Mutating a minibinder against ribosomal protein eL14

The target is large ribosomal subunit protein eL14, possibly just one domain of it.

Target sequence: MSAMEVGRVCVKLKGREAGRRCVIVDIIDRNYVLVTGPEDLTGVRRRRVNMSHLEPLDEKIDIERNATDEEVKAALTA

Starting minibinder sequence: GEEVERELEELYGDEDSEEAREMARILRRLEGLSFEEAIEVAKEEFRRDRALYERGGGVIAYILARRFGREYWEEAKRRLAEVARQ

Predicted starting complex, target first:
């Protein structure tokens, strides 16, 4: 079972971006996280998202809190 | 300034709702304030609109921690929660 944490790769479950991959870059509160695809890689814009709208995957990347889109992209493509 | 607008884009995107408009107004009002000043302004806003506290208090605490440092996060949450007891 994969935790909702910084670096967790997820799939969006709802909205225009449903089915696309994104990465949790920060925890905002008990219901919301900040995610990015980033947009130029997966089509998911850097945005606040409700955790219940995400499916966590068994993949995690090594980034720090509030990693930039460039840092996330680098970690995903390394 | 530009930092607040970037925060608003991340938090609410182009959402056109009363909540988003009220939170944008509050976040702009907090720009440039010290931590103590920002806490007191936020408490004033949430006393005036308790329903907004229930949806936006966590966002304010998160932003204050981002602006002033992670060690402020629990303090911000604690201070803002005081409006729920009043």
């Amino acid at each position: 079972m994969s935790a909702m944490e910084v670096g967790r790769v997820c799939v969006k479950l709802k909205g225009r971006e449903a089915g696309r991959r994104c990465v949790i870059v920060d925890i905002i509160d008990r219901n919301y996280v900040l995610v990015t695809g980033p947009e130029d890689l997966t089509g998911v814009r850097r945005r606040r998202v409700n955790m219940s709208h995400l499916e966590p995957l068994d993949e995690k990347i090594d980034i720090e809190r509030n990693a930039t889109d460039e840092e996330v992209k680098a970690a995903l493509t390394a | 300034g530009e930092e607040v607008e970037r925060e608003l884009e991340e938090l609410y995107g182009d959402e056109d709702s009363e909540e988003a408009r009220e939170m944008a107004r509050i976040l702009r009002r907090l720009e440039g304030l010290s931590f103590e000043e920002a806490i007191e302004v936020a408490k004033e806003e949430f006393r005036r609109d308790r329903a907004l506290y229930e949806r936006g208090g966590g966002v304010i605490a998160y932003i204050l921690a981002r602006r002033f440092g992670r060690e402020y996060w629990e303090e911000a949450k604690r201070r803002l929660a005081e409006v729920a007891r009043q």

All structures and binding effects described here come from model predictions, and none is an experimental finding.

The first variant combines E10K in the binder's helix 1 with V59E in helix 4. E10 lies against the target's L34 and R46, forms a salt bridge with R46, and hydrogen bonds to R48 backbone to backbone. V59 only grazes the target's D29 and R48. The variant ranks far worse than the starting design, which stays as the current lead. No reliable binding pose emerges. Lysine would put a positive charge against R46, and glutamate a negative one near D29, so either mutation could be responsible.

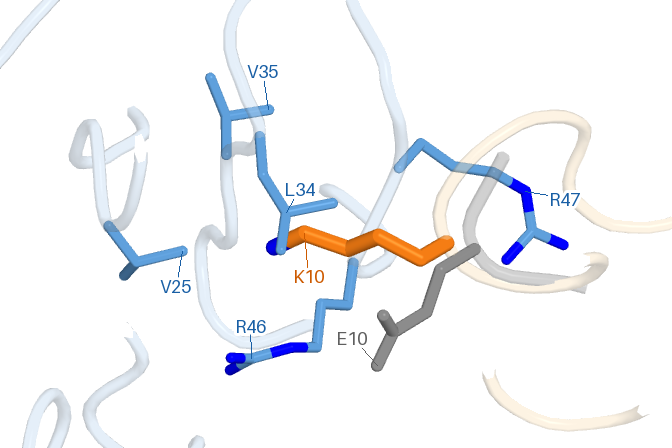
E10K overlaid on the earlier pose near target L34, R46 and R47, with the old side chain gray, the new one orange and target residues blue. Here and below, any dashes link polar atoms that lie close in one sampled model; the text goes by what most predictions agree on, which may be fewer bonds.

Next come Y12F in helix 1 and R70Y and W73Q in helix 5. Y12 rests on the target's R48, R70 presses against R65 despite their like charges, and W73 just brushes I27 and I28. Predicted binding is greatly improved, and this becomes the current lead. Y70 keeps the contact with R65 while also packing against D26 and hydrogen bonding to it. Q73 hydrogen bonds to the backbone of I28, and F12 makes only glancing contact with R48. Elsewhere, the binder's E9 settles against the target's R47, and its D14 gains a salt bridge to that arginine. Trading charge repulsion for a hydrogen bond at position 70 is an attractive explanation, though this variant cannot apportion the credit.

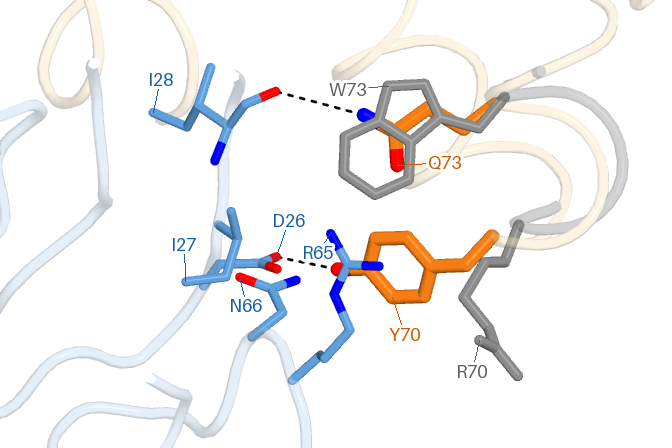
R70Y and W73Q with target D26, I27, I28 and R65.

Y70R on its own restores the original arginine, removing the tyrosine that contacts the target's D26 and R65. It ranks far worse, so Y70 stays. The model can no longer place the binder with confidence, which isolates the tyrosine as important to the current lead. Arginine could in principle pair with D26, but repulsion from R65 probably outweighs that. The starting design did dock with R70, so the surrounding residues seem to matter too.

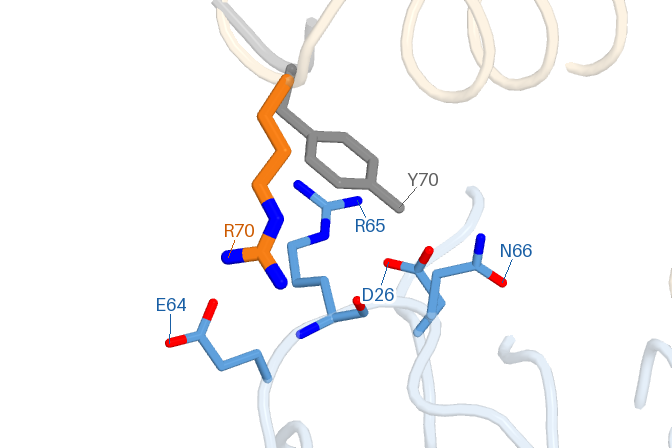
Y70R overlaid on the earlier pose beside target D26, R65 and N66.

E10Q and L11W alter neighbors in helix 1. E10 carries the salt bridge to the target's R46, while L11 lies against R48 and hydrogen bonds to it through the binder's backbone. Predicted binding is sharply reduced and the pair is dropped. There is no dependable pose to inspect. Glutamine keeps the shape of glutamate without its charge, and tryptophan is much bulkier than leucine, so lost attraction and crowding are both plausible.

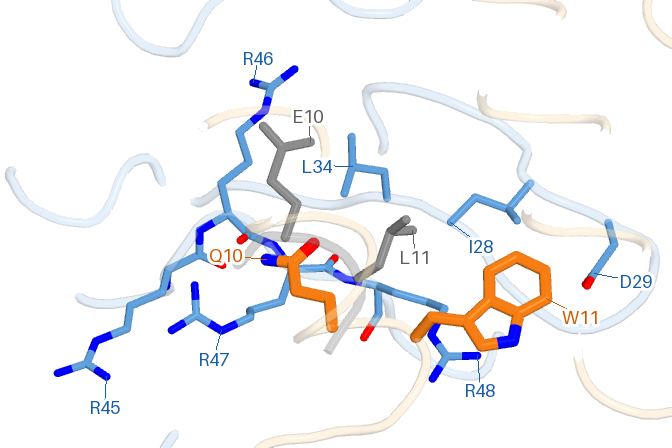
E10Q and L11W overlaid on the earlier pose with target L34, R46 and R48.

The following variant makes E9Y and L11M in helix 1 and R66E in helix 4. E9 forms a salt bridge with the target's R47, L11 contacts R48, and the binder's R66 packs against and hydrogen bonds to the target's N66. This combination ranks far below the current lead and is set aside. Its docking is too uncertain to yield contacts. It removes an acid facing an arginine, reshapes a hydrophobic side chain and reverses a charge, and I cannot separate those effects.

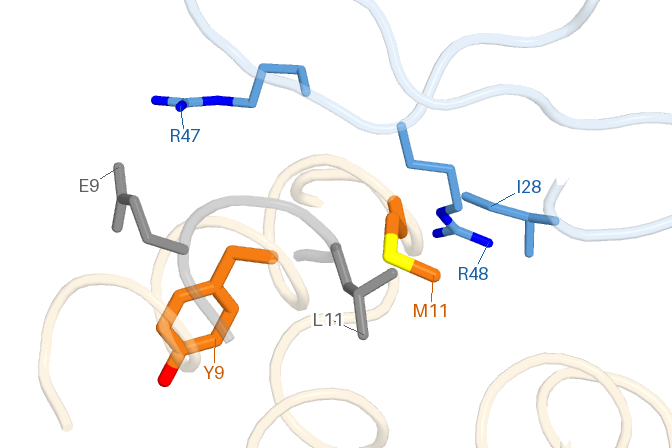
E9Y and L11M overlaid on the earlier pose near target I28, R47 and R48.

V59M lengthens a helix 4 side chain that only just reaches the target's R48. The variant ranks better and takes over as the current lead. M59 now packs properly against R48, probably because a long, flexible, nonpolar side chain can lie along the arginine's hydrocarbon stem where valine falls short. The gain comes even though the binder's E9 no longer packs on R47 and D14 loses its salt bridge there, suggesting that those contacts are negotiable.

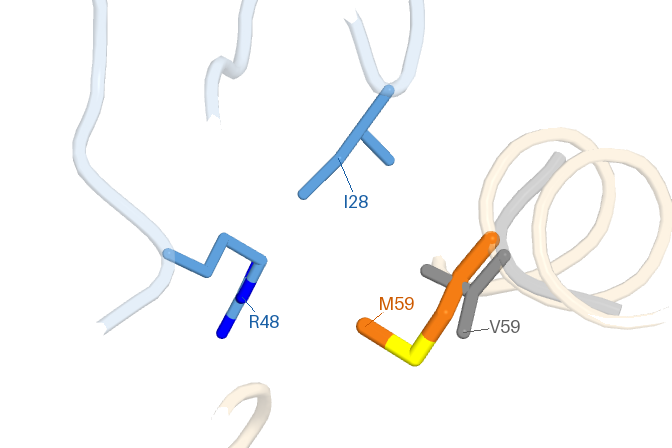
V59M beside target I28 and R48.

E10Y, L11Y and M59D together replace the residue paired with the target's R46 and both the leucine and the methionine that contact R48. The result is a large reduction in predicted binding, and the current lead is retained. No convincing complex forms in the model. Aspartate might look like a natural partner for R48, but it is short and gives up methionine's nonpolar surface. With tyrosines also introduced in helix 1, its share of the loss is unknown.

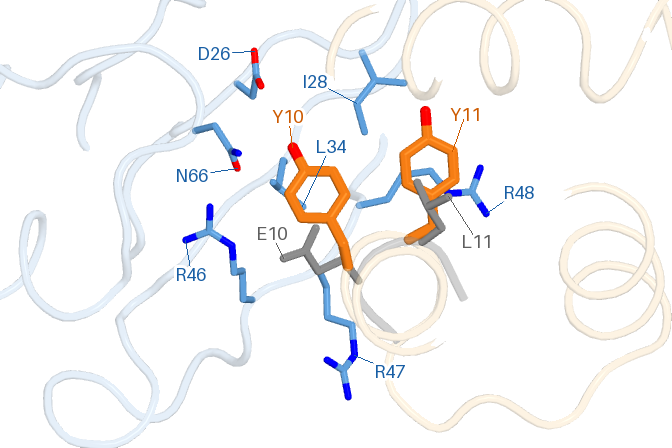
E10Y and L11Y overlaid on the earlier pose with target L34, R46 and R48.

R66T shortens the helix 4 residue that leans on N66, in a loop of the target. This single mutation ranks far worse and is not kept. T66 finds no stable contact with the target, and the binder shifts to a different pose. Arginine's reach may be what holds this part of the interface in register, although its modest contact gives little warning of so large an effect.

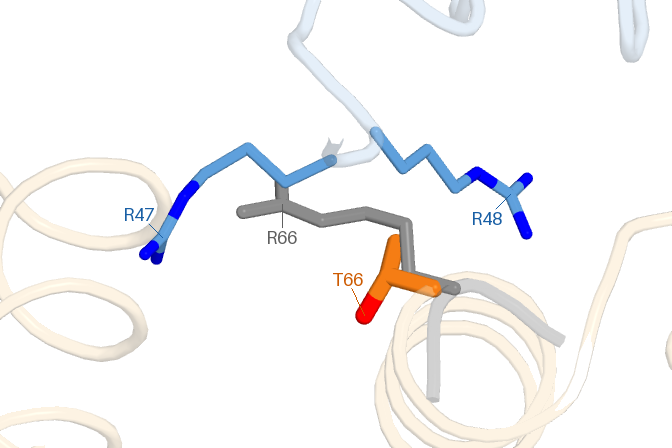
R66T, with the old binder overlaid on the new pose and target R47 and R48 drawn.

Y70F removes just the hydroxyl from the binder tyrosine that hydrogen bonds to the target's D26 and packs against D26 and R65. Predicted binding is reduced, so the tyrosine remains. F70 still lies on R65 and now touches N66, but it has left D26. The binder also loses the packing of E10 on L34 and of Y62 on I27, along with Q73's hydrogen bond to I28. The ring apparently supplies useful packing by itself, while the hydroxyl fixes it on D26 and may help seat the wider interface.

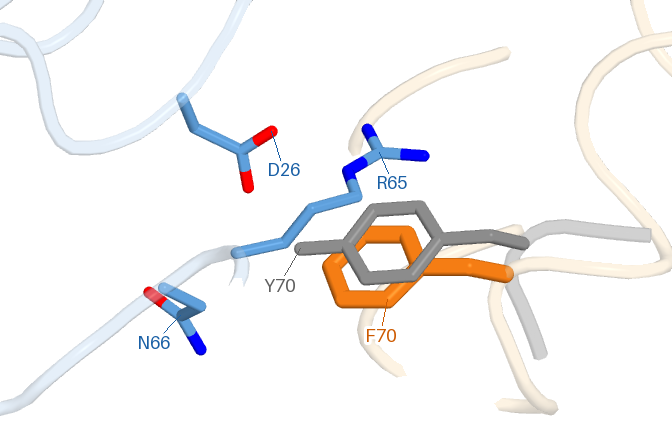
Y70F with target D26, R65 and N66.

Another variant joins E9D and E10Y with Y62F in helix 4. In the current lead, E9 only skims the target's R47, E10 pairs with R46, and Y62 spreads over D26, I27 and I28 while hydrogen bonding to D26. The variant ranks far worse and is discarded. D9 makes a salt bridge to R47, and the binder's R66 gains a hydrogen bond to N66. Y10 keeps the backbone bond to R48 and still touches R46, but the salt bridge and the L34 contact are gone. F62 packs as before without bonding to D26, Y70 stops packing on D26, and Q73 loses its bond to I28. The likely reading is that the new polar contacts cannot make up for those lost around R46 and D26.

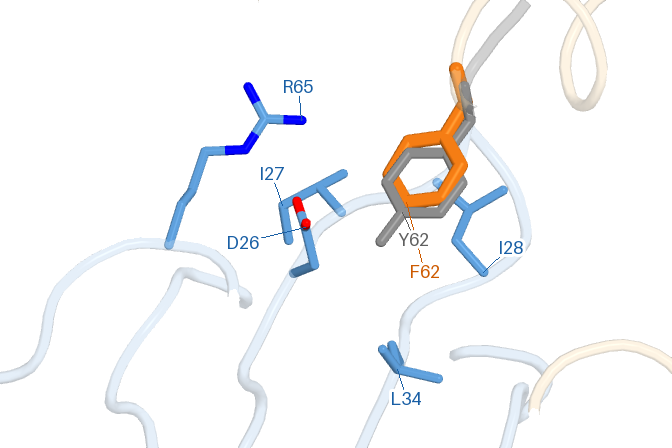
Y62F with target D26, I27 and I28.

A51E, in helix 4, is tested alongside Y70R and Q73W. A51 has no consistent contact with the target, Y70 engages D26 and R65, and Q73 hydrogen bonds to R65 and the backbone of I28. Predicted binding falls steeply, leaving the current lead in place. The pose is again unreliable. Since Y70R alone did the same to an earlier lead, it may be sufficient explanation, and we learn little about the other mutations.

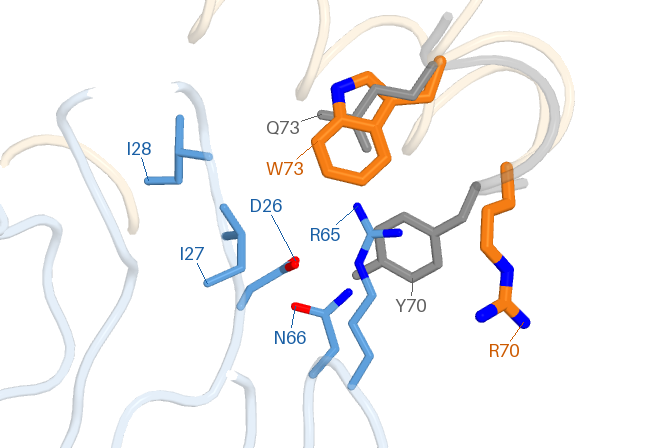
Y70R and Q73W near target D26, I28 and R65.

Y62F is next paired with Q73Y. Y62 donates a hydrogen bond to the target's D26, and Q73 bonds to R65 and the I28 backbone. The pair ranks worse and is not carried forward. F62 preserves the packing across D26, I27 and I28, Y73 still bonds to the I28 backbone, and the binder's R66 gains a hydrogen bond to N66. What disappears are the bonds from position 62 to D26 and from position 73 to R65, and either loss could account for the decline.

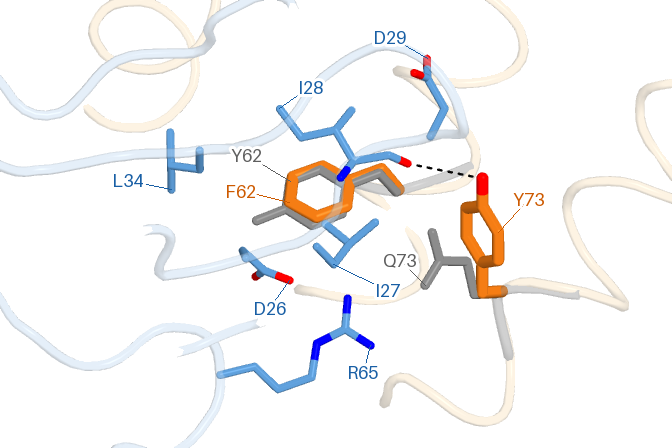
Y62F and Q73Y with target D26, I27, I28 and R65.

R66P puts proline in place of the helix 4 arginine that rests against the target's N66. Predicted binding is much reduced, and arginine is kept. The model settles on no trustworthy pose. Like threonine, proline lacks arginine's reach, and because it has no backbone NH it may also disturb the helix.

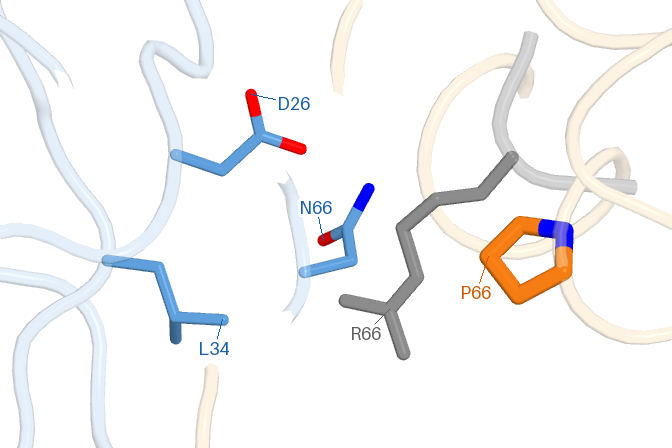
R66P near target D26, L34 and N66.

L11Y, R66T and Q73Y span helices 1, 4 and 5, where the existing residues contact the target's R48, its N66, and its I28 and R65, respectively. Against the current lead this variant ranks far worse, and it is rejected. It too lacks a well-defined pose. R66T was already costly alone, so the result says little about either tyrosine.

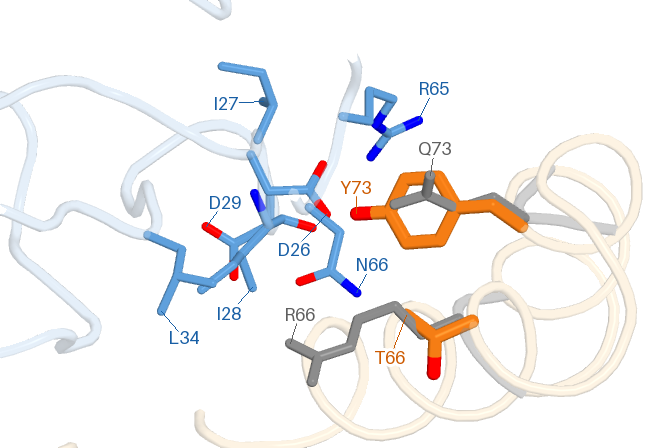
R66T and Q73Y overlaid on the earlier pose with target I28, R65 and N66.

G56L in helix 4 and Y72R in helix 5 change binder positions that make no lasting contact with the target. Predicted binding is improved, and the variant becomes the current lead. Neither new side chain engages the target steadily, and Q73 even loses its hydrogen bond to R65, so the contacts do not explain the gain. Leucine favors a helix more than glycine does and might stiffen the binder, but that is conjecture, and Y72R could matter as much.

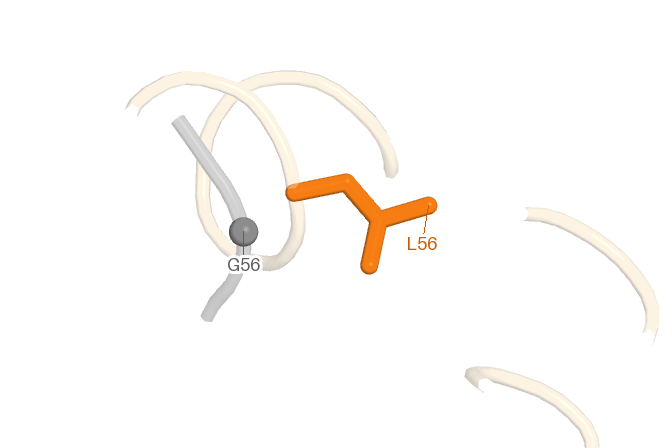
G56L, with no target residue close enough to be drawn.

L11V trims the helix 1 residue whose backbone hydrogen bonds to the target's R48. It ranks far worse, and leucine stays. Even this conservative mutation leaves no credible pose. Valine has the same backbone groups, so the side chain presumably matters for positioning them, and its branching near the backbone suits a helix less well. The earlier tryptophan, methionine and tyrosine variants are consistent with a need for leucine's particular shape, though each carried other mutations.

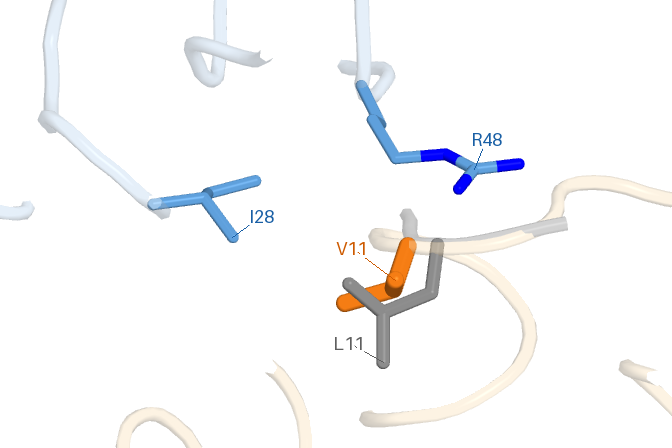
L11V beside target I28 and R48.

The best design overall carries Y12F, G56L, V59M, R70Y, Y72R and W73Q. It ranks far better than the start, and its interface is predicted with confidence.

Final sequence: GEEVERELEELFGDEDSEEAREMARILRRLEGLSFEEAIEVAKEEFRRDRALYERLGGMIAYILARRFGYERQEEAKRRLAEVARQ

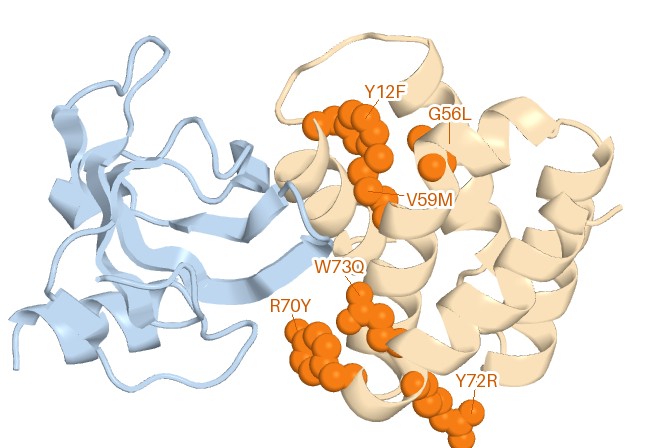
The final complex, with the target pale blue, the binder pale orange and side chains that differ from the start shown as orange spheres.

The predictions favor a binder that covers both the target's arginine-rich R46 to R48 stretch and the surface formed by D26, I27, I28, R65 and N66. On the first, they favor glutamate at binder position 10 to pair with R46, leucine at 11 with its backbone bonded to R48, and a long nonpolar side chain such as methionine at 59 to pack on R48. An acid at 9 can pair with R47, though that contact seems less critical. On the second, they favor tyrosines at 62 and 70, whose rings pack while their hydroxyls bond to D26, and arginine at 66 to reach N66. The evidence is most direct for positions 11, 59, 66 and 70, which were each mutated alone.

The predictions argue against a positive charge at 70 beside the target's R65, a short side chain or proline at 66, and even a modest substitution at 11. Less certainly, because these came only in combination, they also disfavor losing the acid at 10, losing the hydroxyl at 62, or placing an acid at 59.